# Tuning a nanobody against a Flavobacterium DUF4833 protein

Our target is a Flavobacterium protein containing DUF4833, a domain of unknown function.

Target sequence: MKKIWFLLFVSLSMQAQKGYPTPTITDNHLFYIQHSKNHNTFVYEANFDDSKFDDAEPIKIHRVAYTKGGVKEELTKIQRKLAYGVDVRKLKENHYEFTLVSYPDKKLYLELGPKDKPQVKTVVNGKKMILARMYLSMEESKSIKPKVEYIDFYGIDPETKKEIKERFFMK

Our binder is a 116-residue nanobody, numbered sequentially along its chain.

Starting sequence: EVKLVESGGGLVQPGGSLRLSCAASGSISSLLAVGWYRQTPGKQRDLVADIKIDGGTDYGDSVKGRFTISRDNTKNTVYLQMNSLKPEDTAVYYCYGFRLFDDDYWGQGTQVTVSS

Structure prediction before any mutation:
């Protein structure tokens, strides 16, 4: 009973937030971000072809714009620089450490998973996950830099293969 | 909510000048950046210029040296001075406002036509 409920709960939690566009999942899909300030979905994809990442730009990012019926759009230059872009450091062949430009303290790891499929690994609250999506809950504020209350990380436990969710509270 | 309204577009001969204005309904100092993008039919919006809250500016390669962006906080307005206009500058010009994690703030656009 508890195991069955857990599977149902985790499966439901892997769906996009209610009222947000769900991105098309491609072979190079990594994860996506949604947050409380707007209803767009920000999609992160591997720049991966022929079993190799592009070292200069291993991660591509686009927006799925809610107000335009889910149209795929490029980010503006300043959105890449200040909000949704990534800073990437190559560790070794097909292995990168990266951070979100807006959250530089959180390390994420781009690698190849089973069957050489690109994936992102991280650790949240001491638990390893293959990242699927993030939801950022921000304060209602008109400030230039709104405070993030918490981040919900959704992913797969790499050992059990079960869907997991970890809420991380910002300080 | 910030509402952006452009003005100053029109028809001009090559080599001419125009000044675009973008007036904000809210405080322009609440935006991390304000700028101008332009779009021709069938293409993506391209950066023309932006000015950040710290005063830093950025320009698209094709307009650098000809266009100047400026901000007047007392008038709650951002200006784009366009000099030495070329037919290739013909486009709809959109004011753009950026605040971290908000949805994009776009004006309705103003047409600039440079025709010989």
């Amino acid at each position: 009973m508890k195991k069955i409920w857990f599977l149902l709960f985790v499966s439901l939690s892997m769906q996009a937030q209610k009222g947000y566009p769900t991105p098309t999942i491609t072979d190079n899909h990594l994860f996506y971000i949604q947050h409380s300030k707007n209803h767009n979905t920000f999609v992160y994809e591997a720049n991966f072809d022929d079993s190799k990442f592009d070292d200069a730009e291993p991660i591509k990012i686009h927006r799925v714009a809610y107000t335009k019926g889910g149209v795929k759009e490029e980010l503006t230059k300043i959105q890449r620089k200040l909000a949704y872009g990534v800073d990437v450091r190559k560790l070794k062949e097909n292995h990168y450490e990266f951070t979100l430009v807006s959250y530089p303290d959180k390390k994420l790891y781009l690698e190849l998973g089973p069957k050489d499929k690109p994936q992102v690994k991280t650790v949240v609250n001491g638990k390893k996950m293959i990242l699927a999506r993030m939801y950022l809950s921000m304060e209602e504020s008109k400030s230039i830099k709104p405070k993030v209350e918490y981040i919900d990380f959704y992913g797969i436990d790499p050992e059990t293969k079960k869907e997991i969710k970890e809420r991380f509270f910002m300080k | 909510e910030v509402k952006l309204v452009e003005s100053g577009g029109g028809l001009v001969q090559p080599g001419g000048s125009l000044r675009l204005s973008c007036a904000a309904s809210g405080s322009i100092s609440s935006l991390l950046a304000v700028g101008w993008y332009r779009q021709t039919p069938g293409k993506q919006r391209d950066l023309v210029a932006d000015i950040k809250i710290d005063g830093g500016t950025d320009y698209g390669d094709s307009v650098k040296g000809r266009f100047t962006i400026s901000r007047d906080n007392t008038k709650n307005t951002v200006y784009l001075q366009m000099n030495s206009l070329k037919p290739e500058d013909t486009a709809v010009y959109y004011c753009y406002g950026f605040r971290l994690f908000d949805d994009d703030y776009w004006g309705q656009g103003t047409q600039v036509t440079v025709s010989s």

The target's site combines a helical stretch around I78, Q79 and L82, strand residues H35, R63 and M138, and loops that include K37 and S141 through P146. The nanobody meets it mainly through CDR3.

Every structure and binding effect here is a computed estimate, untested by experiment. At each step, we mutate the best nanobody so far, the incumbent, and compare the result with it.

## Step 1: S30→T, F98→H, D104→T

In CDR1, S30 grazes target I144. In CDR3, F98 rests against target I78, Q79 and L82, while D104 forms a salt bridge with target R63 and a hydrogen bond with Q79.

The set appears to impair predicted binding severely. No reliable pose emerges. Losing either a hydrophobic contact or a charge pair could explain that.

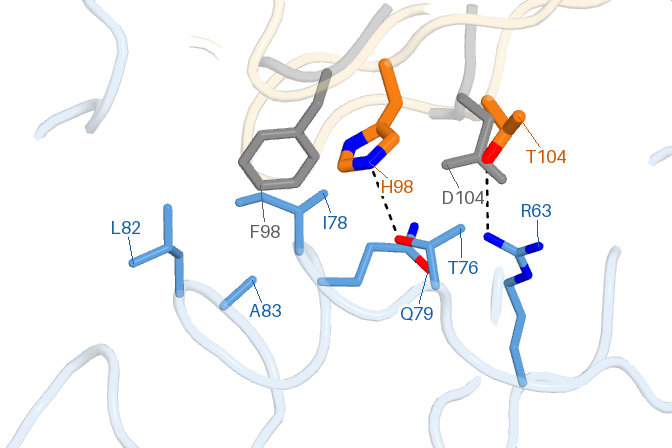
F98→H and D104→T near target R63, I78 and Q79, with old side chains gray, new ones orange and target residues blue. In every panel, a dashed line is a polar contact in that particular model; the text counts only contacts that most of the models share.

## Step 2: L32→M

L32, in CDR1, leans on target I144.

Against the incumbent, this variant comes out ahead in predicted binding, so we carry M32 forward. Methionine touches the same residue. Its flexibility may ease the fit, but the contacts don't explain the gain.

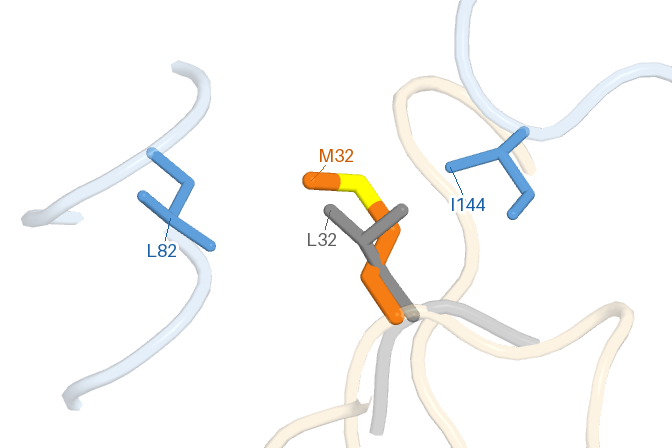
L32→M beside target L82 and I144.

## Step 3: D104→L

Now we change only D104, the partner of target R63 and Q79.

Here is the call: predicted binding is sharply down, with no dependable pose. Leucine is similar in size but offers neither charge nor side-chain hydrogen bonds, so that polar chemistry probably matters.

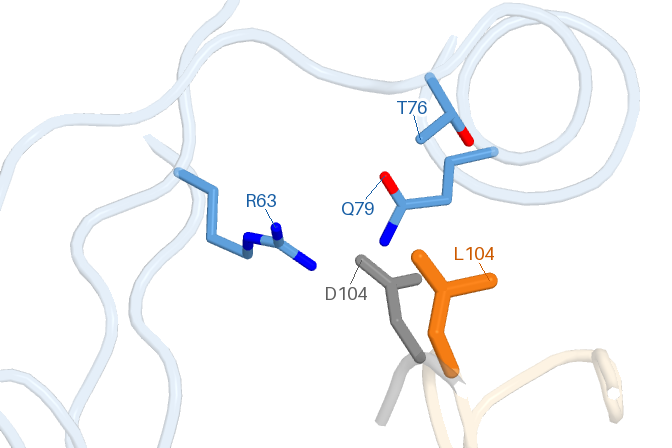
D104→L near target R63, T76 and Q79.

## Step 4: S30→D, D50→A, R99→K

S30 brushes target I144, D50 in CDR2 lies against I78, and R99 in CDR3 skims target K142 through I144.

Consider these together: they tend to worsen modeled binding greatly. The complex becomes too uncertain to read, and we can't single out a cause.

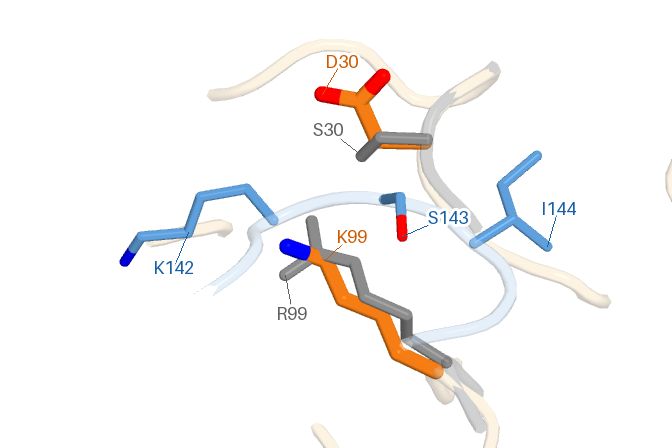
R99→K and S30→D, overlaid on the earlier pose, near target K142, S143 and I144.

## Step 5: F98→N, R99→Q, L100→F

These are CDR3 neighbors. F98 covers target I78, Q79 and L82, R99 skims the K142 loop, and L100 contacts target A83 and K145.

The trio appears to weaken predicted binding drastically, leaving no trustworthy pose. Asparagine seems a poor cover for a hydrophobic patch, though either other mutation could contribute.

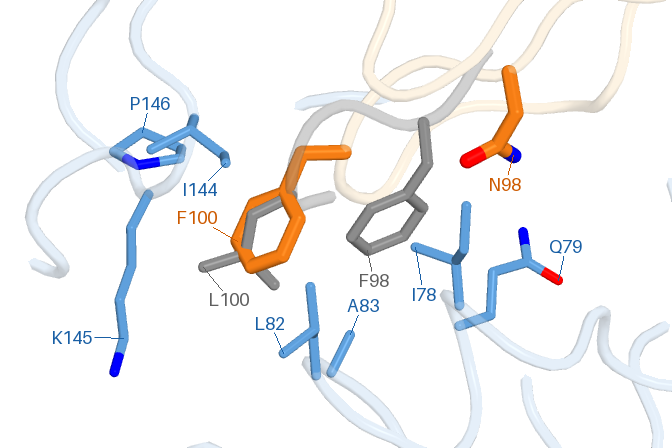
L100→F and F98→N among target I78, L82, A83 and K145.

## Step 6: D102→G

The binder's D102, in CDR3, makes a salt bridge with target K37.

This variant falls far behind the incumbent in predicted binding, and its placement is unresolved. Glycine removes the charge and frees the backbone, and either effect might unsettle the loop.

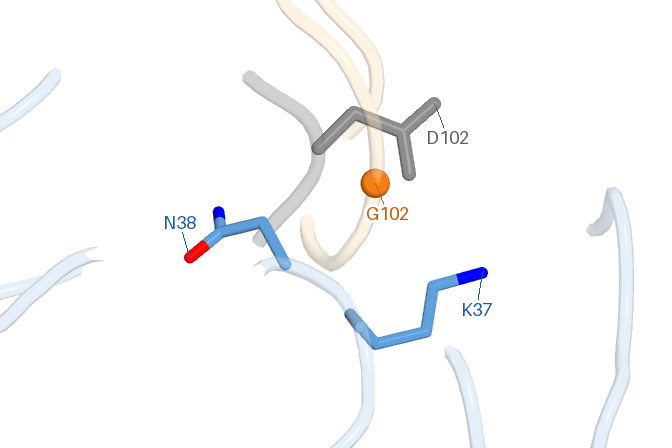
D102→G, overlaid on the earlier pose, near target K37 and N38.

## Step 7: F98→T, F101→V, D104→T

F98 sits on the target's helical patch, and D104 pairs with target R63. Between them, F101 nestles among target H35, K37, Y84, S102, M138 and P146, with a backbone hydrogen bond to N38.

The computed call is that binding is far down, without a credible pose. Removing two rings and a charge probably strips away too much.

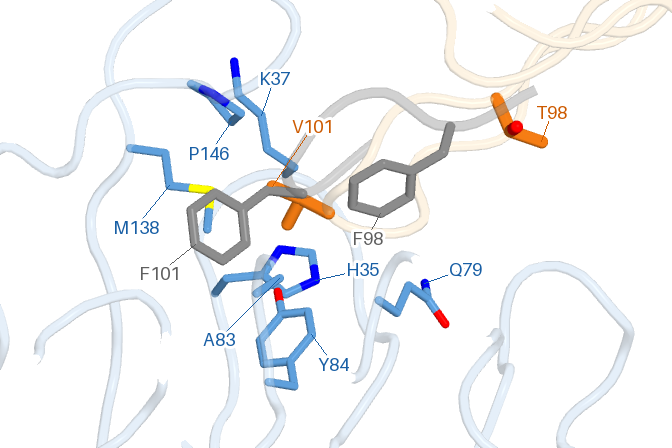
F101→V and F98→T near target H35, Q79, Y84 and M138.

## Step 8: D58→E, F98→L, F101→Y

D58, in CDR2, forms a salt bridge with target K77. F98 covers the helical patch, and F101 fills the pocket around target M138.

Taken together, these tend to worsen predicted binding badly. E58 has no steady partner, L98 misses target L82, and the binder's D102 loses its bridge to K37. Y101 makes backbone hydrogen bonds to target H35, N38 and Y84, which apparently don't compensate.

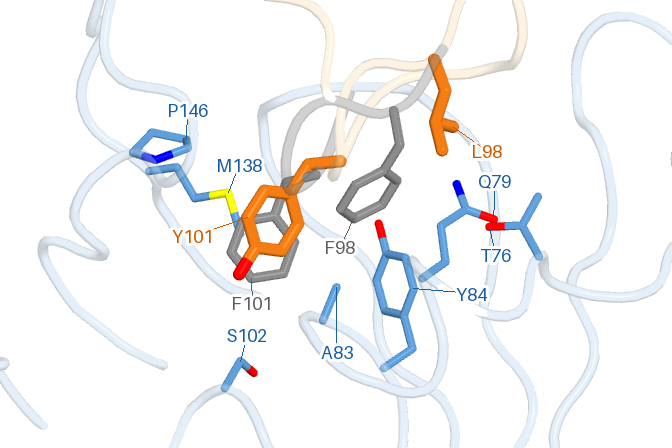
F101→Y and F98→L near target Q79, Y84, M138 and P146.

## Step 9: S29→T, M32→L, L100→K

In CDR1, S29 grazes target I144 and M32 presses against it. L100 contacts target A83 and K145.

This set appears to improve predicted binding and becomes the incumbent. T29 still only grazes, while the restored L32 touches target I144 and K145. K100 rests on target P146 and hydrogen-bonds to the backbone of S141 and S143. Lysine suits exposed carbonyls, so it plausibly helps, but we haven't isolated it.

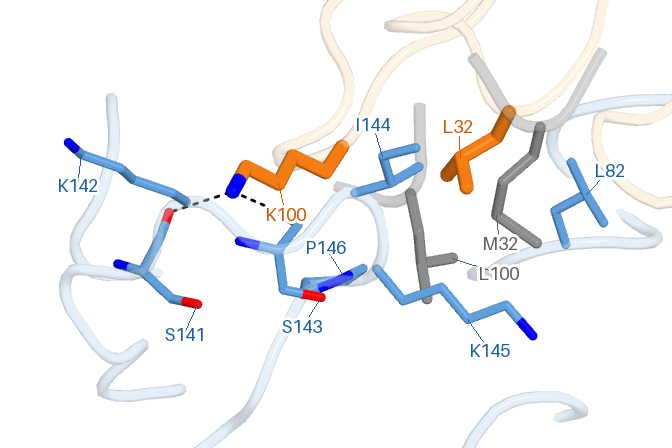
L100→K and M32→L along the target loop from S141 to P146.

## Step 10: I28→L, S30→L, K52→T

I28, in CDR1, has no steady target contact, and S30 brushes target I144. K52, in CDR2, sits near another positive charge, target K81.

The variant roughly matches the incumbent in predicted binding, so we don't keep it. L28 stays out of contact, L30 skims target K142 and I144, and T52 removes the charge pairing. R99 gains a hydrogen bond to the target's K142 backbone, while Y96 loses contact with target I78. Perhaps these effects cancel.

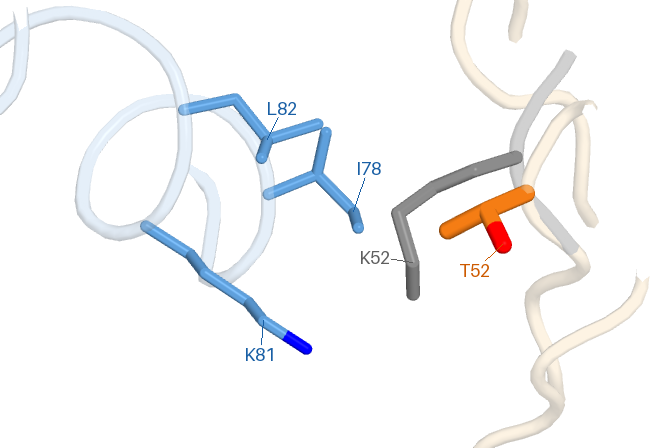
K52→T near target I78, K81 and L82.

## Step 11: S30→G, I53→Q, F98→I

S30 and CDR2's I53 both meet target I144, the serine only lightly. F98 now spans target I78, Q79, L82 and A83.

Our call here: predicted binding is steeply down, and no pose is convincing. Isoleucine may be a poor stand-in for a flat ring, but the other mutations cloud that reading.

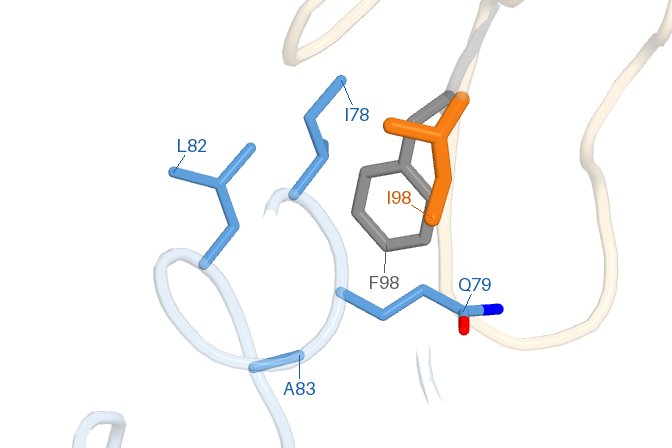
F98→I, overlaid on the earlier pose, near target I78, Q79, L82 and A83.

## Step 12: S30→L, V34→M, K52→T

Again, S30 grazes target I144 and K52 lies near target K81. V34, in CDR1, has no steady target contact.

Consider this combination, which tends to improve modeled binding. We carry all three forward. T52 lightly touches target I78 and L82, L30 grazes I144, and R99 gains hydrogen bonds to the target backbone at K142 and S143.

Compared with step 10, we have V34→M in place of I28→L. Neither position contacts the target, so the difference may lie in how CDR1 is supported.

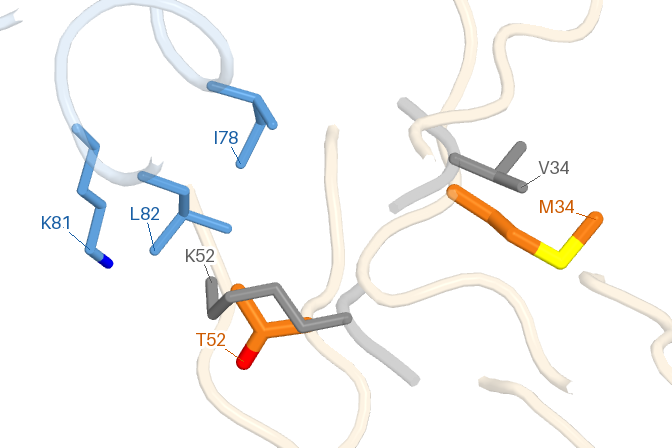
K52→T and V34→M, with target I78, K81 and L82.

## Step 13: F101→I

F101 occupies the pocket lined by target H35, K37, Y84, S102, M138 and P146.

The mutation appears to impair predicted binding, and we keep phenylalanine. I101 retains much of the pocket but no longer nestles against Y84 or S102, and its backbone hydrogen bond shifts from target N38 to Y84. New polar contacts from the binder's D50 and K100 don't rescue it. The larger ring probably fills the space better.

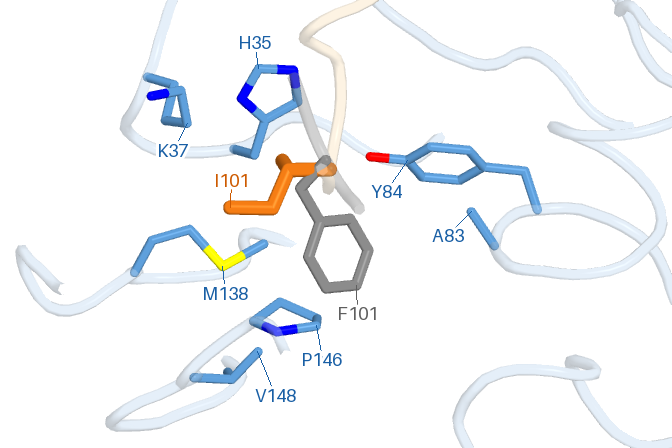
F101→I among target H35, K37, Y84, M138 and P146.

## Step 14: A33→S, R99→L, F101→Y

A33, in CDR1, sits against target I78. R99 holds the target backbone at K142 and S143, and F101 fills its pocket.

This set trails the incumbent by a wide predicted margin. S33 only brushes the helix, and L99 has no steady contact. Y101 hydrogen-bonds to the target's E139 backbone but loses H35. Losing arginine's hydrogen bonds is one likely cost among several.

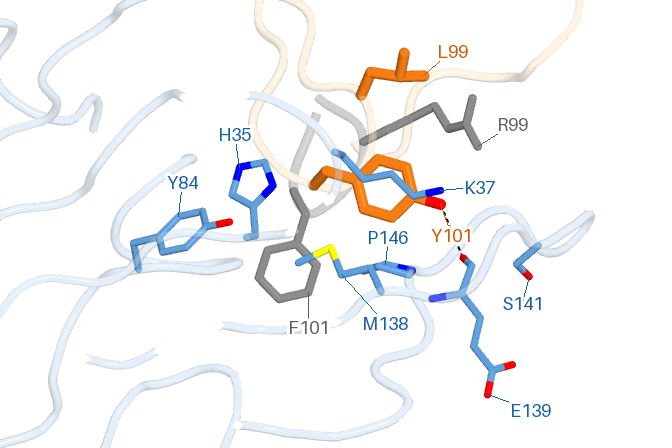
F101→Y and R99→L near target H35, M138, E139 and S141.

## Step 15: T29→E, I53→L, Y96→H

T29 and I53 lightly touch target I144, with T29 also brushing K142. Y96, in CDR3, hydrogen-bonds to target T76 and lies against T76 and I78.

The call from the models: binding is far down. L53 still grazes I144, but E29 and H96 have no steady contacts. Histidine may be too short to do tyrosine's job, although it isn't tested alone.

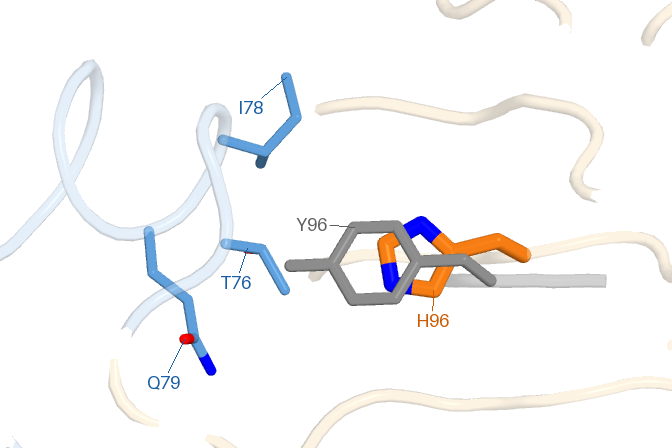
Y96→H near target T76, I78 and Q79.

## Step 16: F98→L

Here we change only F98, which covers target I78, Q79, L82 and A83.

Take this hydrophobic swap, which tends to worsen predicted binding greatly. L98 keeps only Q79, and R99 loses both hydrogen bonds to the target loop. The ring likely both covers the helix and positions CDR3, which fits the poor showing of every set that replaces it.

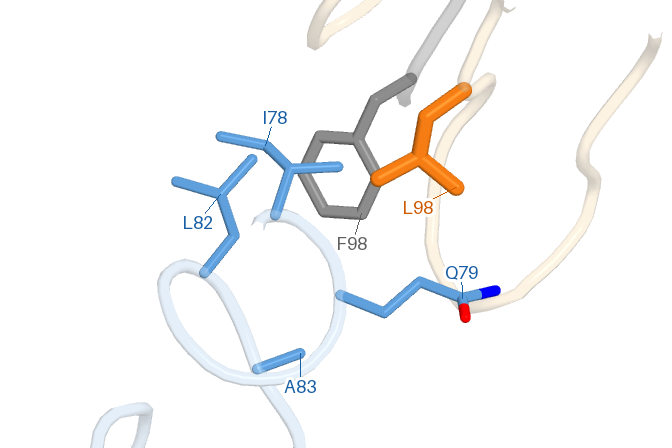
F98→L against target I78, Q79, L82 and A83.

## Step 17: L30→I, F101→V, D103→N

L30 brushes target I144, F101 fills the pocket, and D103, in CDR3, hydrogen-bonds to target N40.

These mutations appear to damage predicted binding severely. I30 still grazes, N103 loses its partner, and V101 nestles against only target H35, M138 and P146. An underfilled pocket would agree with step 13, though the lost hydrogen bond may matter too.

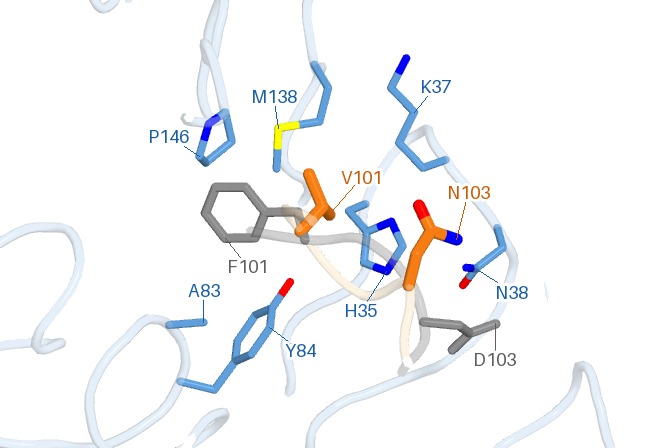
F101→V and D103→N near target H35, N38, M138 and P146.

## Step 18: D58→E

D58 pairs with target K77.

This variant about equals the incumbent in predicted binding, and D58 stays. Glutamate keeps the salt bridge and rests against the lysine, so either acid seems to serve. That suggests the loss in step 8 owes more to its other mutations.

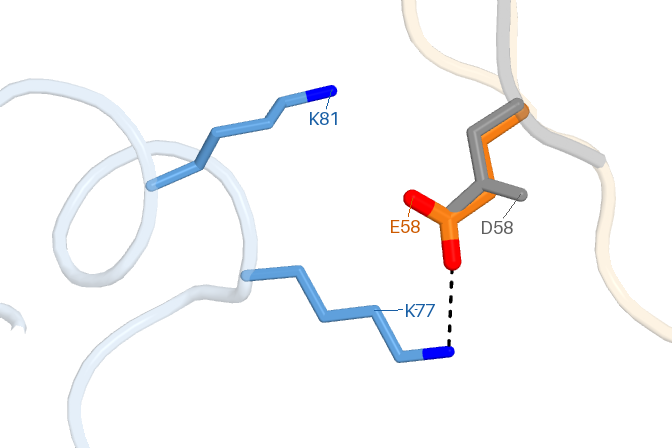
D58→E near target K77 and K81.

## What the predictions favor

The best design overall comes from step 12, carrying S29→T, S30→L, V34→M, K52→T and L100→K relative to the start. Its predicted binding is far better than the starting nanobody's, and its modeled interface is confident.

Final sequence: EVKLVESGGGLVQPGGSLRLSCAASGSITLLLAMGWYRQTPGKQRDLVADITIDGGTDYGDSVKGRFTISRDNTKNTVYLQMNSLKPEDTAVYYCYGFRKFDDDYWGQGTQVTVSS

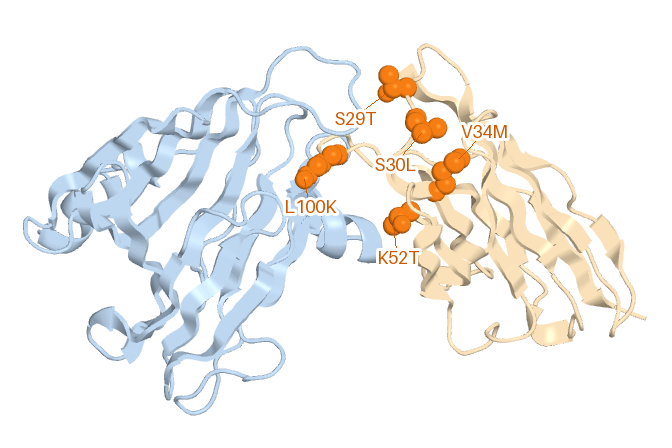
The whole final complex, with the target pale blue, the binder pale orange and side chains that differ from the start as orange spheres.

So what does this target want? The predictions favor phenylalanine at binder positions 98 and 101, one across the I78 to A83 patch and the other in the M138 pocket. They also favor aspartate at 104, facing target R63 and Q79. Single mutations support all three. Aspartate at 102 also looks worth keeping, though its K37 bridge is absent from the final model.

With less direct evidence, they favor binder Y96 against target T76, D103 beside N40, and long hydrogen-bond donors at 99 and 100. In the final model, R99 holds the target's K142 and S143 backbone, while K100 has shifted to bond with target L82, S102 and I144. Binder position 32 accepts leucine or methionine against target I144, and position 58 accepts either acid opposite K77.

The models advise against shrinking the two rings, stripping the CDR3 acids or, more tentatively, placing a positive charge beside target K81.